Mutating a minibinder against Acinetobacter baumannii RuvC

Target sequence: MPLIIGIDPGSRLTGYGIIEKDGSKLRFVDAGTIRTETQEMPERLKRIFAGVERIVKFHGPTEAAVEQVFMAQNPDSALKLGQARGAAIAALVNLDLQVAEYTARQIKQSVVGYGAADKEQVQMMVMRLLNLTIKPQADAADALAAAICHAHASGSMSKLTVLNALGGMARGRSRSSSRRR

Starting binder sequence: MSVKYSILIDGYEIQRFVQAKSKEELIAGARARFEPFPKDSDPEMRKELEEQLKEVEAQIRELQ

The predicted pose of the binder on its target:
């Protein structure tokens, strides 16, 4: 029964969410955010790395899901987000987790049923899918959404992995994620 | 039942959202999550963590 950690990176707040996949059932395990109170970016990255590492060591997830970043209109914020994302991914990889990346559209399609859903619709559906009684923090809910998306893809990927091994559909791109479907 | 709480560790804050079937499970889970810190921390940090955990337990006991 694999535990999946989802990560919603941010330079001030990094969300995490952990679920258990038990066949077709998803179970909530933990969620929250890592807040840094430092003025300097290097110290924030150190604390994101350490925080993610600590959560992984405590819960023992074996799979990780992270949202792919698109360049926004604010280049400075995009660079800081990229740095925070890098620190979180580095912590996951340092602990030998495989990191799957999903677009916002893939996450929305998987969680709500269509790729143009807004964040509130995603967060509400996270609550329903995991049987949560109150709304988690926004960044924690977004991290849970990434984990749910991965759990759904892993089920489909297991069936498709057998077919891909026979058909040669695996990882044809050298420079981009192969999980954009 | 669900609870949100925060623990300040070594200059950064971890905010948790947790759900369990009972107050006892919520309290035990909070203790288990932060148990390793007292073993690896200086005595003052362990004291501060224990005080924060007692506050979290009180919050959980007040849940409806």
């Amino acid at each position: 029964m694999p535990l999946i950690i989802g990560i919603d990176p941010g330079s001030r707040l990094t969300g995490y969410g952990i679920i258990e996949k038990d066949g077709s059932k998803l179970r909530f395990v933990d969620a929250g955010t890592i807040r840094t109170e430092t003025q300097e970016m290097p110290e924030r990255l150190k604390r994101i790395f350490a925080g993610v590492e600590r959560i992984v060591k405590f819960h023992g997830p074996t799979e990780a899901a992270v949202e792919q970043v698109f360049m926004a209109q604010n280049p400075d914020s995009a660079l800081k987000l990229g740095q925070a994302r890098g620190a979180a991914i580095a912590a996951l990889v340092n602990l030998d987790l495989q990191v799957a990346e999903y677009t916002a559209r893939q996450i929305k399609q998987s969680v709500v049923g269509y790729g143009a859903a807004d964040k509130e619709q995603v967060q509400m559906m996270v609550m329903r899918l995991l049987n949560l009684t109150i709304k988690p923090q926004a960044d924690a809910a977004d991290a849970l959404a990434a984990a749910i998306c991965h759990a759904h893809a892993s089920g489909s990927m297991s069936k498709l992995t057998v077919l891909n091994a026979l058909g040669g559909m695996a990882r044809g791109r050298s420079r981009s994620s192969s999980r954009r479907r | 039942m669900s609870v949100k709480y925060s623990i300040l560790i070594d200059g950064y804050e971890i905010q948790r959202f947790v759900q369990a079937k009972s107050k006892e499970e919520l309290i035990a889970g909070a203790r288990a999550r932060f148990e390793p810190f007292p073993k690896d921390s200086d005595p003052e940090m362990r004291k501060e963590l224990e005080e924060q955990l007692k506050e979290v337990e009180a919050q959980i006991r007040e849940l409806q």

The target is the crossover junction endodeoxyribonuclease RuvC, which resolves Holliday junctions. The 64-residue binder pairs its second strand with the target strand running from Ala31 to Arg35. On one side lies a target helix bearing Arg47, Arg54 and Phe58, and on the other a target loop from Asn131 to Gln137.

All structures and outcomes here are computed, not measured in a laboratory. Each mutant is made from and compared with the template, the best design so far.

Q: How does Y12F/Q15E, in the second strand, compare with the starting template?

A: Predicted binding is far weaker. In the template, binder Tyr12 hydrogen-bonds to target Arg54, and binder Gln15 to target Thr33. Phenylalanine lacks the hydroxyl, and glutamate replaces a neutral amide with a charge. Either could matter, but the mutant cannot be placed reliably on the target, so its contacts are unknown.

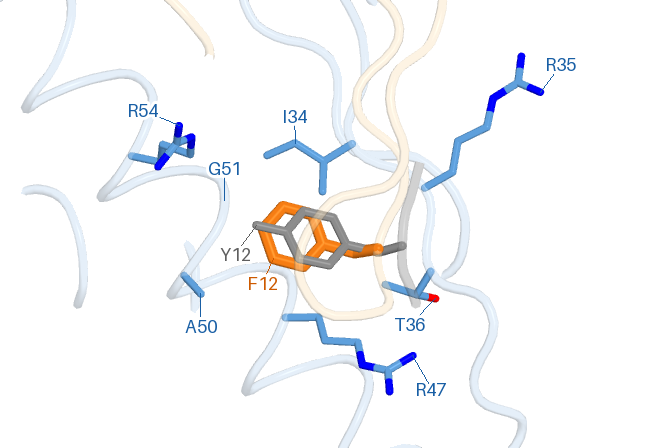
Y12F is shown near target Ile34, Arg47, Gly51 and Arg54, with the old side chain gray, the new one orange and target residues blue. These views use one predicted model apiece and draw its polar contacts as dashes; only those that persist from model to model count as bonds in the text.

Q: What does K4M/I14Y do, with a mutation in each strand?

A: It is predicted to impair binding severely, and no dependable complex emerges. Binder Lys4 normally hydrogen-bonds to the target's Lys135 backbone, which methionine cannot do. Binder Ile14 only grazes target Tyr16 and Thr33, but a tyrosine may be too large for that space.

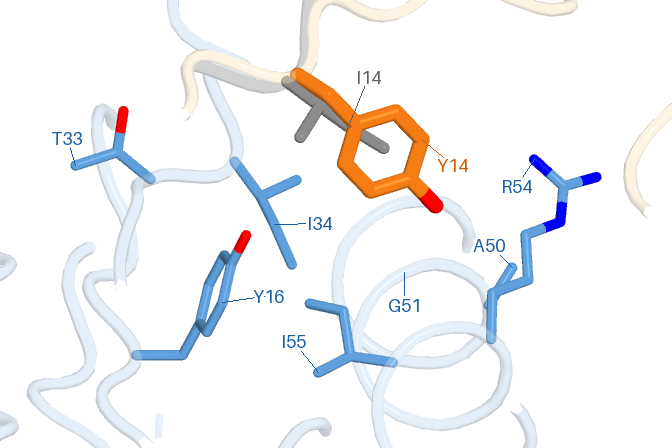
I14Y is shown among target Tyr16, Thr33, Ile34 and Ile55.

Q: How does K4N/Q15E fare?

A: It underperforms in silico. Binder Asn4 gives up the lysine's hold on target Lys135, Pro136 and Gln137 and merely brushes Ile134. Binder Glu15 keeps its bonds to target Thr33 but stops packing against Arg35. New salt bridges elsewhere apparently do not compensate.

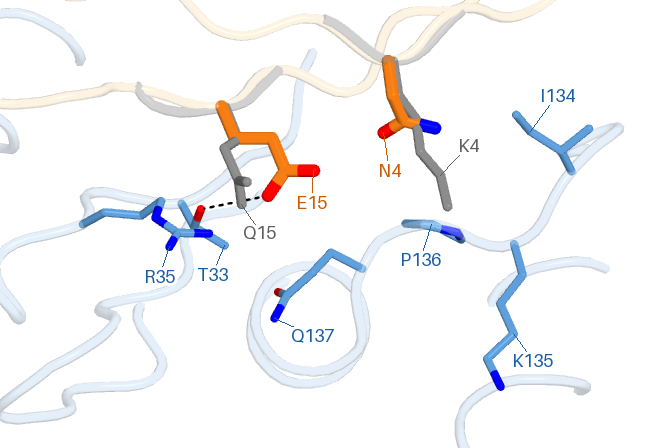
K4N and Q15E are shown with target Thr33, Arg35 and Ile134 through Gln137.

Q: What is the effect of L8Y/Q19M?

A: Predicted binding is much weaker, and the mutant's placement is uncertain. Binder Gln19, in the second strand, rests on target Phe28 and Leu132 and hydrogen-bonds to Asn131 and Thr133. Methionine cannot replace those bonds, a plausible cause. Binder Leu8, in the first strand, has no stable target contact, though tyrosine there might disturb the fold.

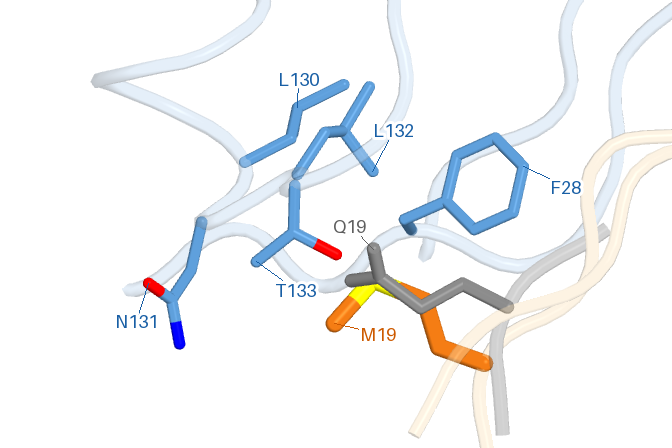
Q19M is shown beside target Phe28, Asn131, Leu132 and Thr133.

Q: What happens with K4I/F17V/R33F?

A: This mutant outperforms the template by a wide margin in silico and replaces it. Binder Ile4 trades the lysine's contacts for nonpolar packing on target Ile134. Binder Val17 keeps the backbone pairing with target Ala31, but of the phenylalanine's broad packing retains only target Pro136.

In the first helix, binder Phe33 lies against target Phe58, as the arginine does, and adds a backbone hydrogen bond to target Arg54. Binder Ile14 also settles against target Tyr16 and Ile55. Replacing positive charges with hydrophobic groups probably suits these nonpolar patches, but no single mutation can be credited.

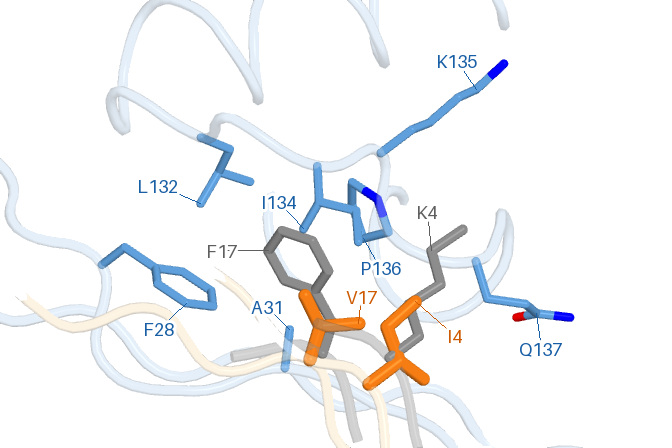
K4I and F17V are shown with target Phe28, Ala31, Ile134 and Pro136.

Q: How does V18Q/P36F/E62A compare?

A: Predicted binding is about the same, and the template stays. Binder Gln18 turns the valine's faint contact into hydrogen bonds with target Asp30 and the Val29 backbone. In a binder loop, Phe36 reaches target Lys57 and Phe58, where proline has no lasting contact. Binder position 62, in the second helix, stays unengaged. Losses elsewhere, including binder Glu13's salt bridge to target Arg35, may offset the gains.

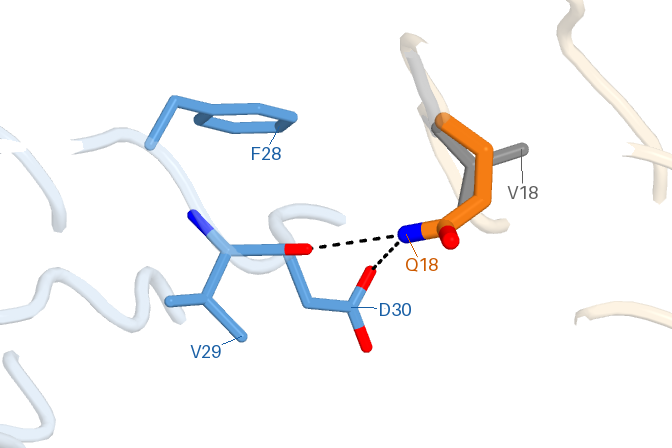
V18Q is shown beside target Phe28, Val29 and Asp30.

Q: What does S2H/E13Y/E35W do?

A: It is predicted to weaken binding greatly. Binder His2, in the first strand, loses the serine's hydrogen bond to target Thr133. Binder Tyr13 keeps the strand pairing with target Arg35 but loses the glutamate's salt bridge and packing. These losses seem the likelier causes, since binder position 35, in the first helix, only skims target Arg54 either way.

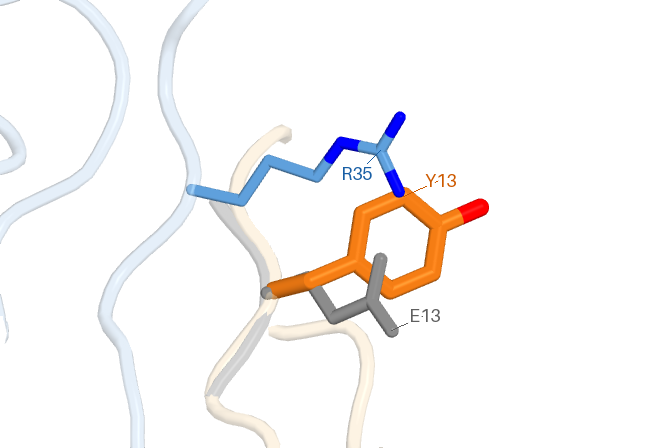
E13Y is shown next to target Arg35.

Q: How does V18Q/P36F fare?

A: Predicted binding is essentially unchanged, so neither mutation is kept. Binder Gln18 again bonds to target Val29 and Asp30, and binder Phe36 meets target Lys57 and Phe58. Binder Phe37, however, lets go of target Arg54 and Lys57, so one ring may simply substitute for another. The similar result with and without E62A suggests that mutation matters little.

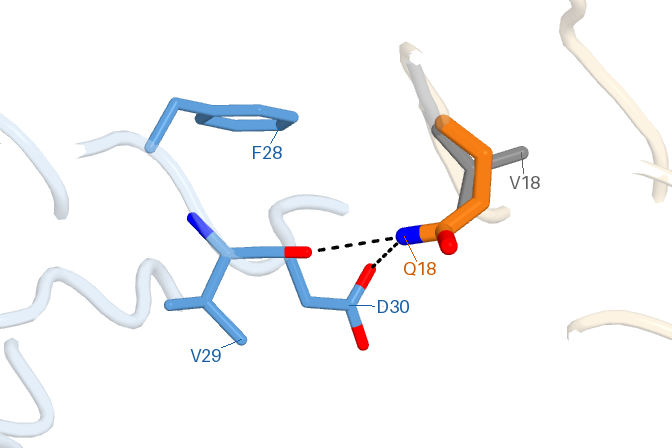
V18Q is shown with target Phe28, Val29 and Asp30.

Q: What is the effect of V17Y/F37Y?

A: It is predicted to improve binding slightly and becomes the template. Binder Tyr17 spreads beyond the valine's reach onto target Phe28, Leu132 and Ile134, and its hydroxyl hydrogen-bonds to the target backbone at Thr133 and Ile134. In the binder loop, Tyr37 keeps contact with target Arg54 but not Lys57. The new bonds may explain the gain, though the two mutations are not separated.

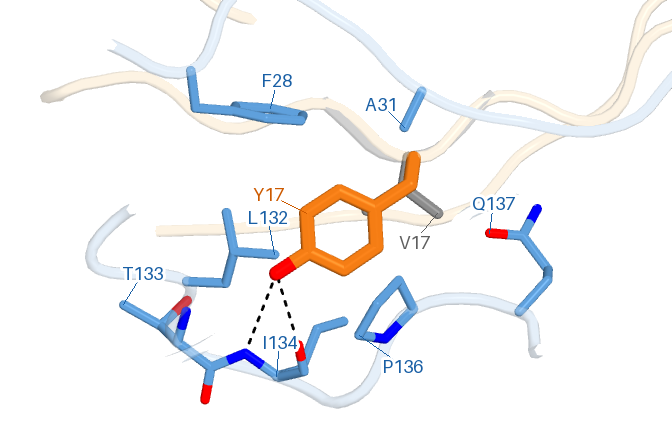
V17Y is shown among target Phe28, Leu132, Thr133, Ile134 and Pro136.

Q: What happens with Q15T/Y17G?

A: Predicted binding is weaker. Both binder positions keep their backbone pairing, but the shorter Thr15 loses the glutamine's bonds and packing with target Gln137, and Gly17 loses every contact of the tyrosine side chain. Strand pairing seems to need side-chain support.

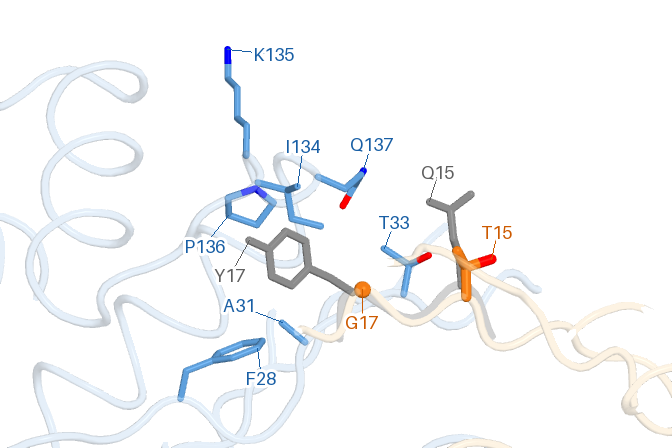
Q15T and Y17G are shown with target Phe28, Ala31, Thr33 and Gln137.

Q: How does I4T/Y17F/F33L compare?

A: It underperforms markedly in silico. The smaller, more polar binder Thr4 loses target Ile134. Binder Phe17 preserves most of the ring packing but has no hydroxyl for the target loop's backbone. Binder Leu33 still packs against the target helix but loses the backbone bond to its Arg54. Any of these could contribute.

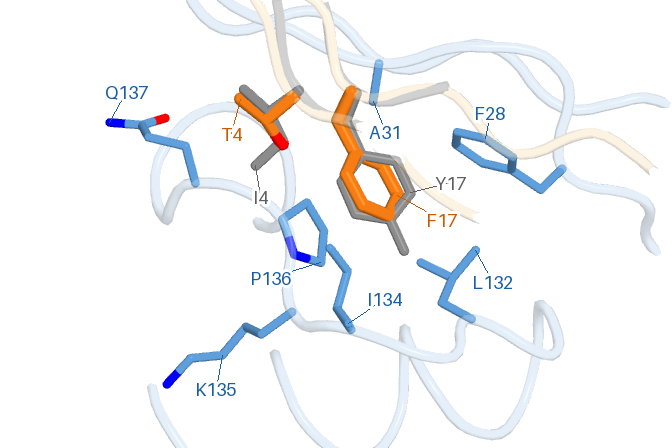
I4T and Y17F are shown with target Phe28, Leu132, Ile134 and Pro136.

Q: What does S6T/Q15E do?

A: It is predicted to impair binding. Binder position 6, in the first strand, makes no lasting contact before or after. Binder Glu15 stays paired with target Thr33 but loses the glutamine's contacts with target Gln137. This points to the amide, which can donate hydrogen bonds where a carboxylate cannot.

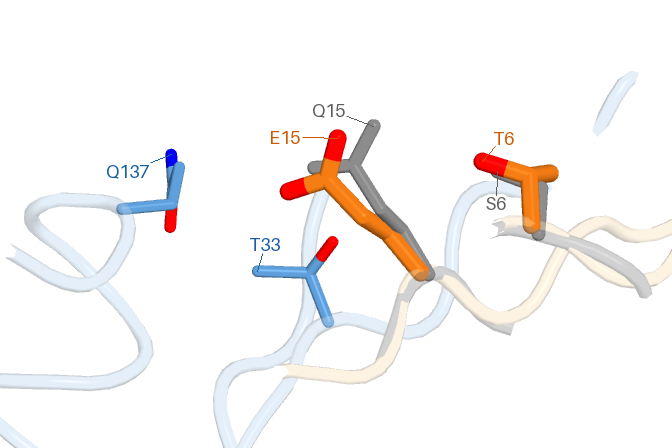
S6T and Q15E are shown with target Thr33 and Gln137.

Q: How does Y17V/P36F fare?

A: Predicted binding is slightly stronger, and this mutant becomes the template. Binder Val17 surrenders the tyrosine's loop bonds and most of its packing, keeping target Pro136 and the Ala31 pairing. Unlike proline, binder Phe36 lies against target Arg54, Lys57 and Phe58, and binder Phe33 now reaches target Ile55. Fuller coverage of the helix may outweigh the loss, although P36F brings no gain alongside V18Q in an earlier template.

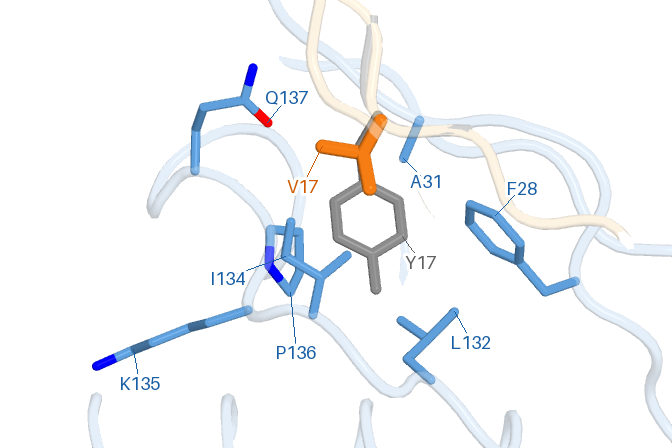
Y17V is shown among target Phe28, Ala31, Ile134 and Pro136.

Q: What is the effect of S2E/Q15L/Q19T?

A: It is predicted to weaken binding sharply. Binder Leu15 still touches target Gln137 but no longer hydrogen-bonds to it. The short binder Thr19 keeps only target Phe28, losing Asn131, Leu132 and Thr133. Binder Glu2 adds bonds to the target loop's backbone, apparently too little to make up for the glutamines.

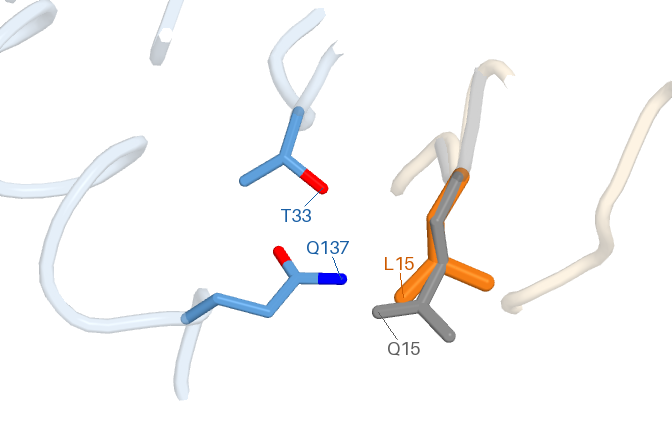
Q15L is shown with target Thr33 and Gln137.

Q: What happens with V17F/F34Q?

A: It underperforms the template in silico. Binder Phe17 adds packing on target Phe28, Ala31, Leu132 and Ile134, while binder position 34, in the first helix, hardly meets target Arg54 either way. These local contacts do not explain the result. Binder Ile14 and Phe33 both lose target Ile55, so the larger ring may shift the binder, or losing Phe34 may loosen its fold.

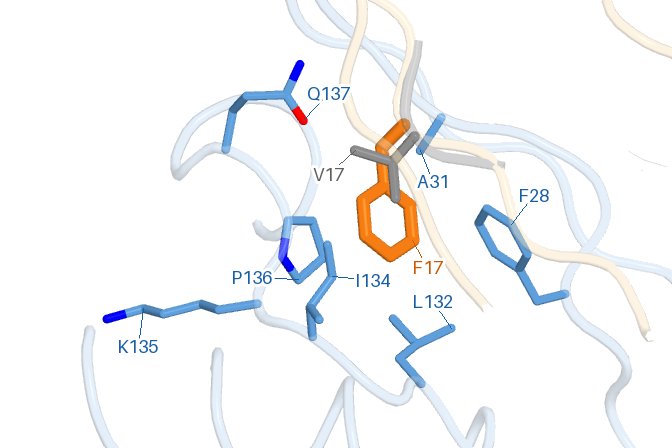
V17F is shown among target Phe28, Ala31, Leu132, Ile134 and Pro136.

The best design overall carries K4I/F17V/R33F/P36F/F37Y, and its predicted binding is far stronger than that of the start.

Final binder sequence: MSVIYSILIDGYEIQRVVQAKSKEELIAGARAFFEFYPKDSDPEMRKELEEQLKEVEAQIRELQ

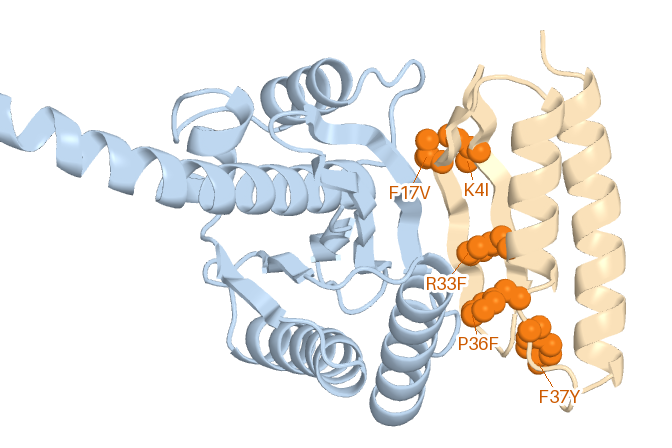
The final complex is shown with the target pale blue, the binder pale orange and side chains that differ from the start as orange spheres.

The predictions favor a binder whose positions 13, 15 and 17 pair backbones with target Arg35, Thr33 and Ala31. Because the mutations come in groups, side-chain preferences are inferences. The favored polar residues are binder Glu13 for target Arg35, binder Gln15 for target Gln137, and binder Gln19 for target Asn131 and Thr133. The favored packing puts binder Ile4 on target Ile134, and binder Tyr12, Ile14, Phe33 and, less certainly, Phe36 along the target helix.

Binder position 17 accepts valine or tyrosine, whereas mutants introducing glycine or phenylalanine there underperform. The predictions also argue against replacing the glutamines at binder positions 15 and 19, removing the charge at 13, or putting a short polar residue at 4. Extra contacts at one position appear to help only when the rest of the interface stays well seated.